The binding site on this target, a DUF5606 domain-containing protein from Bacteroidota, poses a mixed chemical problem. Its strands place aliphatic and aromatic side chains beside lysine and arginine, with largely polar loops nearby, so a binder must cover greasy surface without stranding polar groups away from water.

Target sequence: MDLTEILSITGKPGLFKMVANVKNGLIVESLIDNKRFPVFAHERISSLEEISIFTMEEDLPLKEVFKKIADHLAGASIDSQIGATRSQTEFFKTVIPNYDEERVYSSHIKKILTWYKLLQDNNLLNFEEENKEDQMKDATPEESAEKSEK

Starting minibinder, 93 residues: GLASLLSAPEAEVDVRLRRIGPEKFDIIIVDVTILDDEDREPVTAYIIADADGTVNLFFELEGYLFSAVIDPLKFEPGKEYTQRLRLKREPLN

This is the structural model for those sequences.
């Protein structure tokens, strides 16, 4: 899954898809209403690819958080989990038992689940390709291969 | 003029539009000249179609985002187009 072109913009609700680079900014499309508009260089833009959450161990990239949610739901919609704050937090704890509860707030969990729903509703959750760049890992007895350049 | 644009959340102005580059990703880049303030350098603006077919013009000026719905035009290179726009003004973040 590649979230490089999916953006969060400070002060604007929801998520945005990058449409084009322009001289002093970006043209984006809202995943909520499909409206397109420019976002200029002074505005605070974050790619979802750059976001991680705190855990008791290593920081967990947001794309891995979404993968864990998707695996837990097994194809079901997240709608049943976007409810009261308490059930959101309990769901998140079930999916990521080792998240850092002192630094990850309920508001952050709500945002992550809302983002998951936006991505799911826009058919932007695809988890297969990231680990496929070398699907040949079982191909070789060691003799033949590692020298062949990729 | 500019004073009118900066004194109210909406203003009607006459503008001259001239395309200043190739169309990319259904985005047209134009120079906007405000006809009541032609001594000002043209402002770069972006003409963008929404999924519902609505066409909008956007530009930044003086810390504001200005936007307007415009009539669909074929913007041919080297040609200028006069339009009367109802510009809406929003502060930038």
């Amino acid at each position: 899954m590649d979230l490089t072109e999916i953006l969060s913009i400070t002060g604007k609700p929801g998520l945005f898809k990058m449409v084009a680079n322009v001289k002093n900014g970006l043209i984006v499309e809202s995943l909520i209403d499909n409206k397109r508009f420019p976002v200029f260089a002074h505005e605070r833009i974050s790619s979802l690819e750059e976001i991680s959450i705190f855990t008791m161990e290593e920081d967990l990239p947001l794309k891995e958080v979404f993968k864990k949610i998707a695996d837990h739901l097994a194809g079901a919609s997240i709608d049943s989990q976007i409810g009261a704050t308490r059930s959101q937090t309990e769901f998140f704890k079930t999916v990521i038992p080792n998240y850092d509860e002192e630094r990850v707030y309920s508001s952050h969990i709500k945002k992550i689940l809302t983002w998951y729903k936006l991505l799911q509703d826009n058919n932007l959750l695809n988890f297969e390709e990231e680990n496929k760049e070398d699907q040949m890992k079982d191909a070789t007895p060691e003799e033949s291969a590692e020298k062949s350049e990729k | 003029g500019l004073a009118s644009l900066l004194s109210a959340p909406e203003a009607e102005v006459d503008v001259r539009l001239r395309r200043i580059g190739p169309e990319k990703f259904d985005i047209i880049i134009v120079d906007v000249t405000i006809l009541d303030d032609e001594d000002r350098e043209p402002v770069t603006a972006y003409i963008i179609a929404d999924a519902d077919g609505t066409v909008n013009l956007f530009f930044e000026l003086e810390g504001y985002l200005f936007s307007a719905v415009i009539d669909p035009l074929k913007f041919e290179p080297g040609k200028e187009y006069t339009q009367r726009l109802r510009l809406k003004r929003e502060p930038l973040n």

All structures and binding effects here are computed predictions, and none is a laboratory measurement. Every swap is made in the binder, on the parent sequence, meaning the best design up to that point.

## Asp50 to Ala

Predicted binding after the Asp50 to Ala swap is far weaker. Asp50, on binder strand 3, forms a salt bridge with target Lys35 and a hydrogen bond to the backbone of target Arg36. A methyl side chain offers no polar partner, which may explain why the design has no reliable placement on the target.

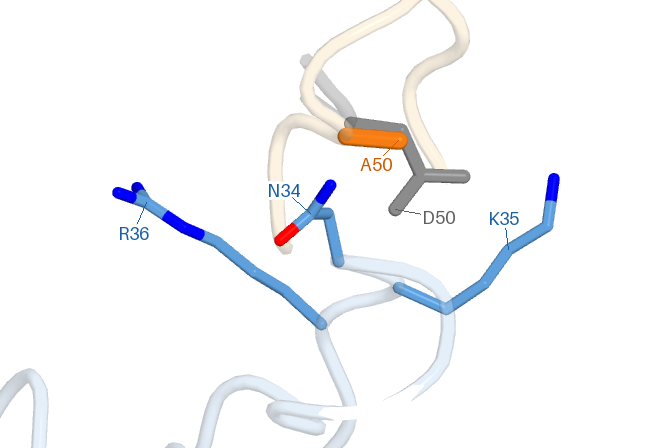
Asp50 to Ala is overlaid on the parent's pose, with the old side chain gray, the new one orange, and target Asn34, Lys35 and Arg36 blue. The close-ups each come from a single predicted structure, whose polar contacts are dashed; only those that persist from model to model count as bonds in the text.

## Phe58 to Arg

The Phe58 to Arg mutant should bind far less avidly than the parent sequence. On strand 4, Phe58 rests against target Phe37 and Pro38. Arginine yields no convincing complex, plausibly because it brings a flexible, charged group to a nonpolar patch.

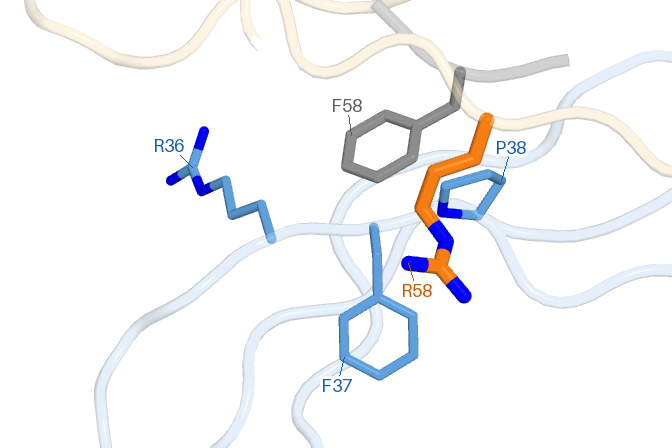
Phe58 to Arg is overlaid on the parent's pose beside target Arg36, Phe37 and Pro38.

## Val13 to Ala

With the parent sequence as the baseline, Val13 to Ala sharply lowers predicted affinity. Val13, on strand 1, makes no lasting target contact, yet the binder's position becomes uncertain without it. The contacts do not explain this; an effect on the binder's own fold is possible.

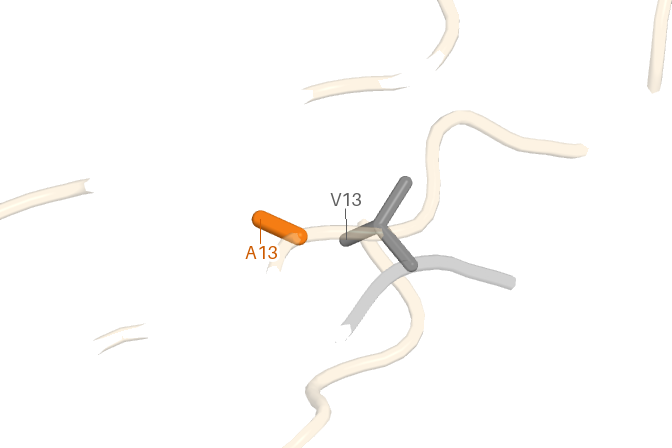
Val13 to Ala is overlaid on the parent's pose, with no target residue close enough to draw.

## Leu65 to Tyr

With Leu65 to Tyr, modelled binding suffers badly. Leu65, on strand 5, lies against target Phe40, whereas the tyrosine design finds no dependable fit. Its rigid ring and hydroxyl may be hard to accommodate here.

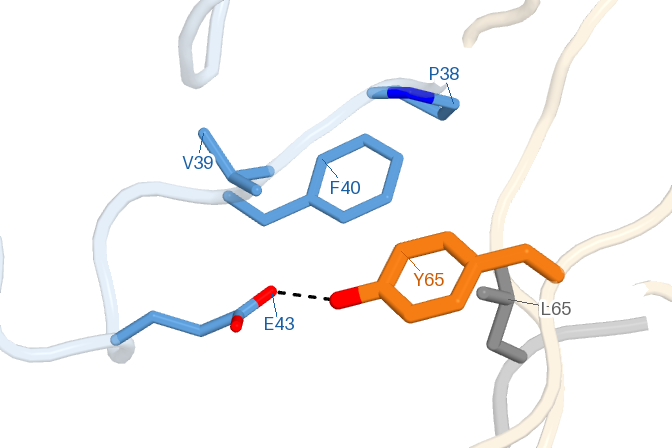
Leu65 to Tyr is shown with target Pro38, Val39, Phe40 and Glu43.

## Leu65 to Met

Binding after Leu65 to Met is predicted to be stronger. Methionine keeps the contact with target Phe40 and also reaches target Pro38. Its unbranched, flexible chain probably follows this surface better than forked leucine or bulky tyrosine. Met65 is carried forward.

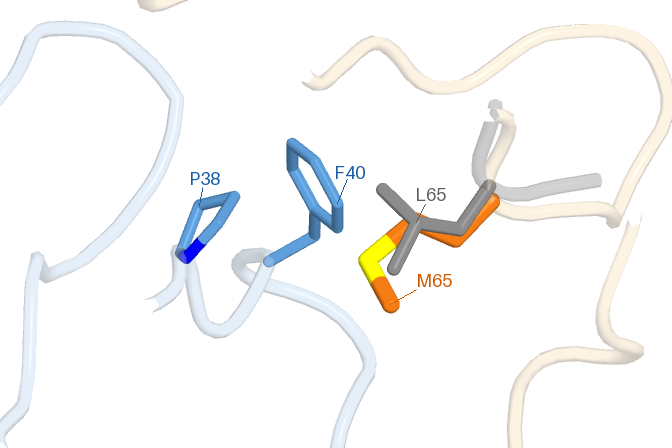
Leu65 to Met is shown with target Pro38 and Phe40.

## Asp50 to Gln

The Asp50 to Gln mutant should bind more avidly than the parent sequence. In that parent, Asp50 still hydrogen-bonds to the backbone of target Arg36 but no longer shows the salt bridge. Glutamine preserves the bond and also lies along target Lys35 and Arg36. Taken with the alanine result, this suggests that reach and polarity matter more than negative charge. Gln50 is kept.

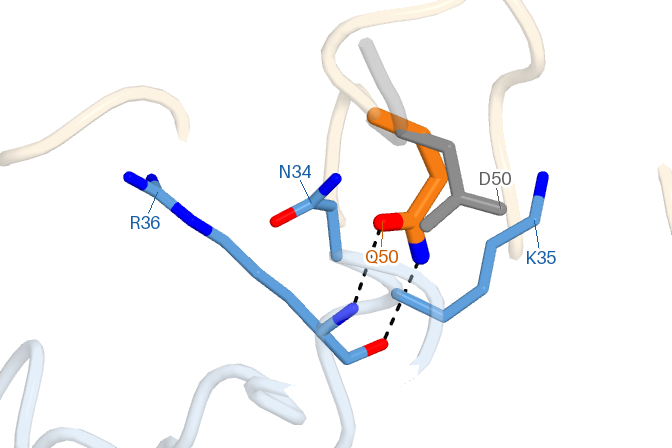
Asp50 to Gln is shown with target Asn34, Lys35 and Arg36.

## Phe58 to Val and Glu60 to His

Relative to the parent sequence, Phe58 to Val with Glu60 to His greatly lowers expected affinity. These strand 4 positions previously covered target Phe37 and Pro38, and target Phe40, respectively; now no trustworthy arrangement emerges. Valine may leave a gap, or histidine may fit poorly, but the effects cannot be separated.

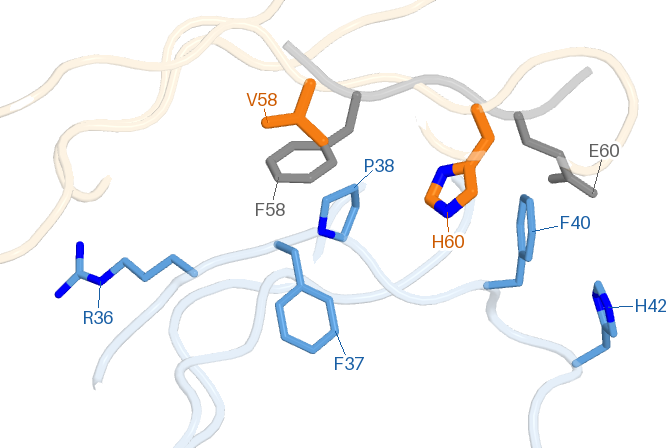
Phe58 to Val and Glu60 to His are shown with target Phe37, Pro38, Phe40 and His42.

## Ile48 to Val

With Ile48 to Val, computed binding is essentially unaffected. Ile48, on strand 3, touches target Ile27, Arg36 and Phe37, while the shorter valine keeps only target Arg36. A slightly smaller branched hydrophobe apparently suffices, though the parent sequence retains isoleucine.

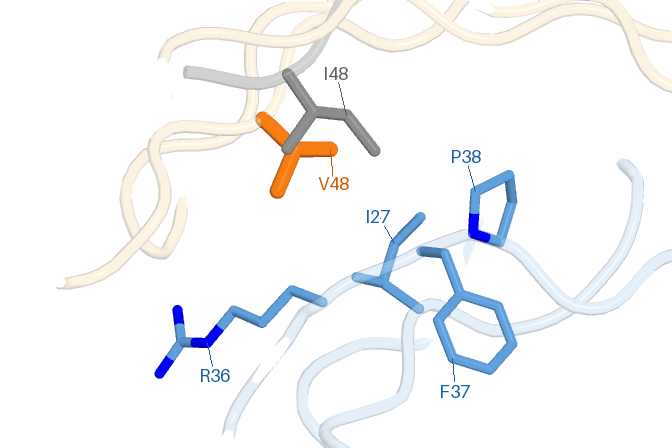
Ile48 to Val is shown with target Ile27, Arg36, Phe37 and Pro38.

## Tyr46 to Trp and Ile48 to Leu

Predicted binding after Tyr46 to Trp and Ile48 to Leu is far weaker. In the parent, Tyr46 meets target Val22 and Pro38, next to Ile48 on strand 3. The new design has no well-defined docking position. The larger indole could crowd the site, or leucine's different branching could disturb the packing; neither swap can be singled out.

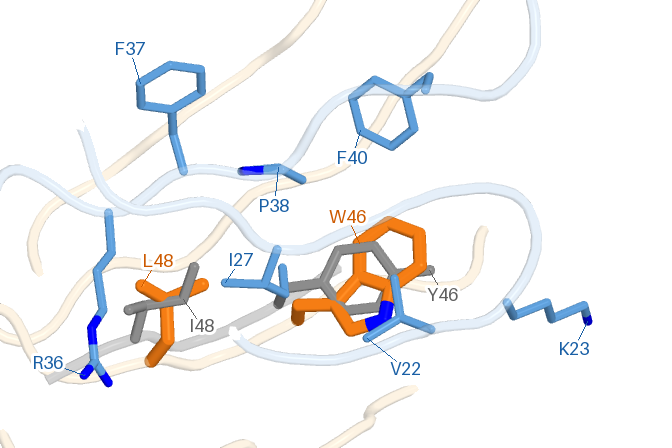
Tyr46 to Trp and Ile48 to Leu are shown with target Val22, Ile27, Arg36, Phe37 and Pro38.

## Ile48 to Ala and Glu60 to Asp

The mutant combining Ile48 to Ala and Glu60 to Asp should bind far less avidly than the parent sequence. Both side chains shorten, one facing target Ile27, Arg36 and Phe37, the other target Phe40, and no credible complex results. Lost packing is a likely cause, but this design alone cannot say at which position.

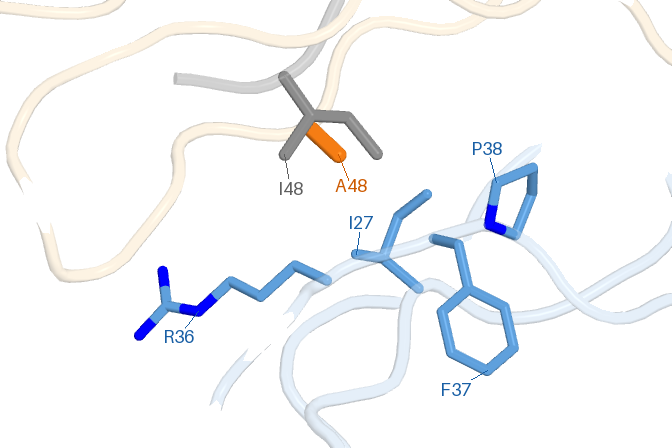
Ile48 to Ala is shown with target Ile27, Arg36, Phe37 and Pro38.

## Ile29 to Pro and Phe75 to Tyr

Against the parent sequence, Ile29 to Pro with Phe75 to Tyr raises predicted affinity. Neither position 29, on strand 2, nor position 75, in a loop, consistently touches the target before or after. Hydrogen bonds appear elsewhere, however: from the backbone of binder Phe25 to target Arg36, and from binder Tyr46 to target Asn24 and the backbone of target Lys23. The swaps may subtly reshape the binding face, and their individual roles are unknown. Both are carried forward.

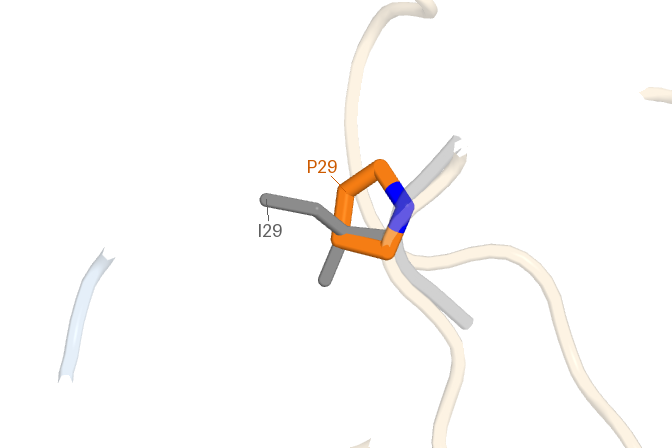
Ile29 to Pro is shown, with no target residue close enough to draw.

## Tyr46 to Arg

With Tyr46 to Arg, modelled binding suffers severely. Tyr46 now combines packing against target Val22 with its hydrogen bonds to the adjoining target loop. Arginine leaves the binding geometry unresolved. It can donate hydrogen bonds, but it lacks the aromatic ring, and its charge may be unwelcome near target Lys23.

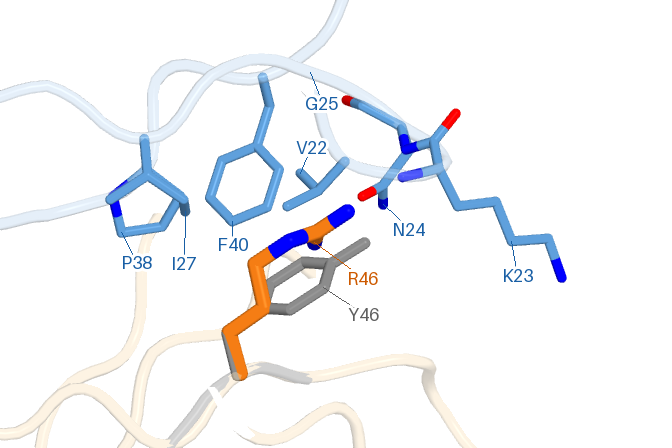
Tyr46 to Arg is overlaid on the parent's pose beside target Val22, Lys23, Asn24 and Pro38.

## Phe59 to Val

Binding after Phe59 to Val is computed to be weaker. Phe59, on strand 4, only grazes target Phe40, and valine makes no persistent contact. The hydrogen bond from binder Tyr46 to target Asn24 also disappears, suggesting that the ring at 59 supports the interface indirectly.

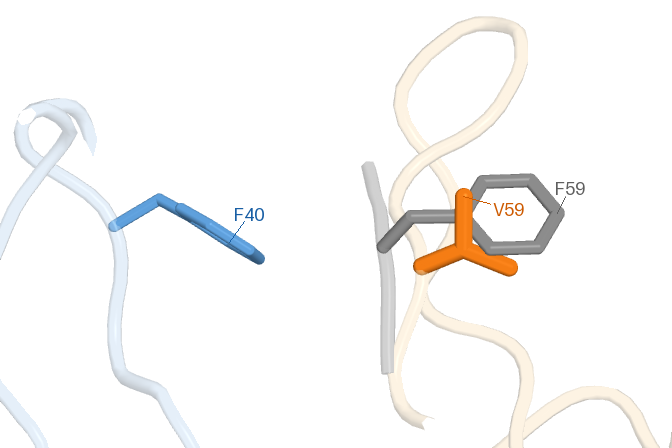
Phe59 to Val is shown with target Phe40.

## Asn93 to Gln

The Asn93 to Gln mutant should bind about as well as the parent sequence. At the binder's C-terminus, Asn93 hydrogen-bonds to the backbone of target Thr10. The longer glutamine exchanges that bond for contact with target Gly11, apparently an even trade, and is not adopted.

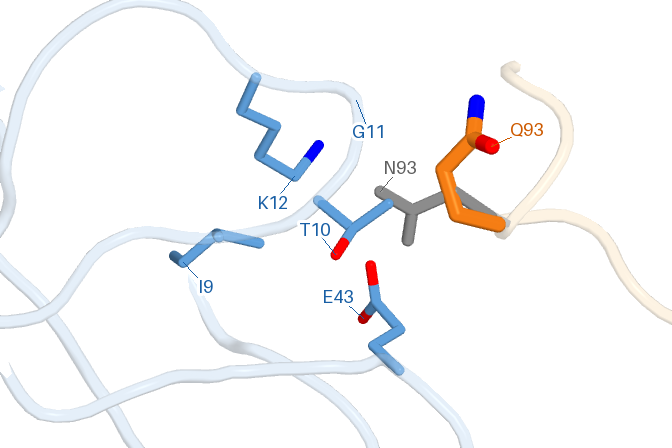
Asn93 to Gln is shown with target Thr10, Gly11, Lys12 and Glu43.

## Asn93 to His

Asn93 to His keeps predicted affinity near the parent's baseline. Histidine likewise gives up the bond to target Thr10 and settles against target Gly11. That a ring serves as well as an amide suggests a tolerant chain end. Asn93 stays.

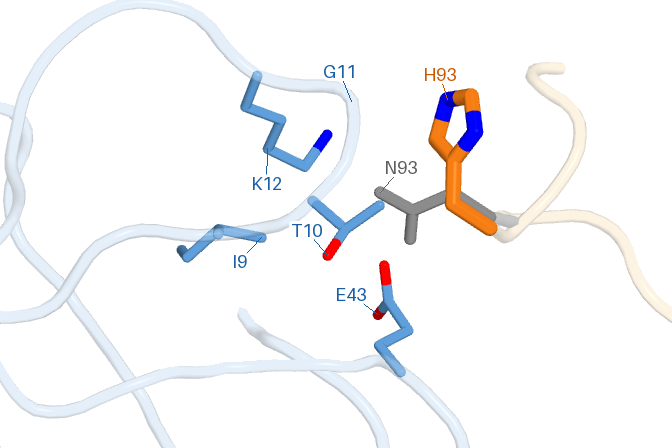
Asn93 to His is shown with target Thr10, Gly11, Lys12 and Glu43.

## Gln50 to Tyr and Phe58 to Trp

With Gln50 to Tyr and Phe58 to Trp, expected binding suffers greatly. Tyr50 keeps the packing and backbone hydrogen bond with target Arg36 and adds contact with target Lys35, while Trp58 still covers target Phe37 and Pro38. Binder Met65, though, loses target Pro38. The added bulk may shift the fit, but the contacts hardly explain so large a drop or identify the swap responsible.

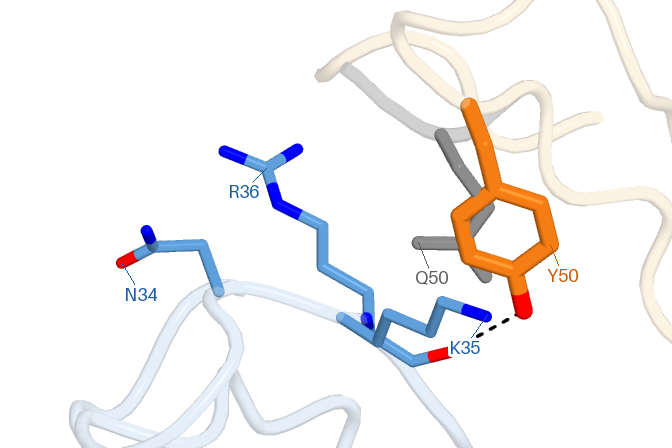
Gln50 to Tyr is shown with target Asn34, Lys35 and Arg36.

## Glu60 to Asp

Predicted binding after Glu60 to Asp is about the same. The shorter acid still meets target Phe40, and the parent keeps Glu60. This points to Ile48 to Ala as the likelier cause of the earlier paired loss, although the parent sequence has since changed.

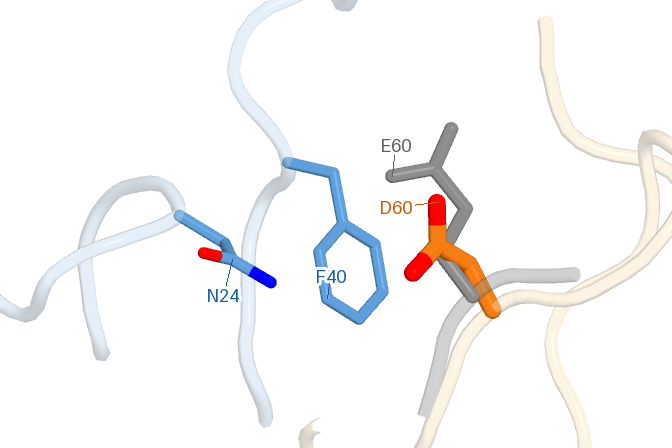
Glu60 to Asp is shown with target Asn24 and Phe40.

## The best design and what the site favors

The best design carries Ile29 to Pro, Asp50 to Gln, Leu65 to Met and Phe75 to Tyr. It is predicted to bind far better than the start, with a confidently modelled interface.

Final sequence: GLASLLSAPEAEVDVRLRRIGPEKFDIIPVDVTILDDEDREPVTAYIIAQADGTVNLFFELEGYMFSAVIDPLKYEPGKEYTQRLRLKREPLN

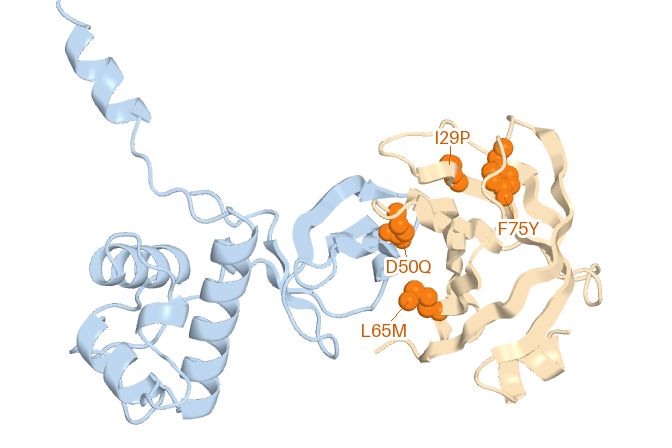
The whole final complex is shown with the target pale blue, the binder pale orange, and side chains that differ from the start as orange spheres.

The predictions favor a largely nonpolar sheet face: phenylalanine at binder position 58 against target Phe37 and Pro38, flexible methionine at 65 across target Pro38 and Phe40, and isoleucine or valine at 48. Around these they favor side chains that both pack and hydrogen-bond, namely tyrosine at 46 beside target Val22 through Asn24, and glutamine at 50 along target Arg36. Binder Phe25, Ile27 and Leu92 cover target Ala20, Ile27 and Phe40 respectively, though alternatives there are untested.

Binder position 60 accepts either acid, and 93 accepts asparagine, glutamine or histidine. Val13, Phe59 and the Pro29 and Tyr75 pair are favored despite little or no target contact. The predictions argue against arginine at 46 or 58, alanine at 50 and probably 48, and tyrosine at 65. Tryptophan at 46 or 58, leucine at 48, tyrosine at 50, valine at 58 and histidine at 60 also warrant caution, although each is disfavored only as part of a pair.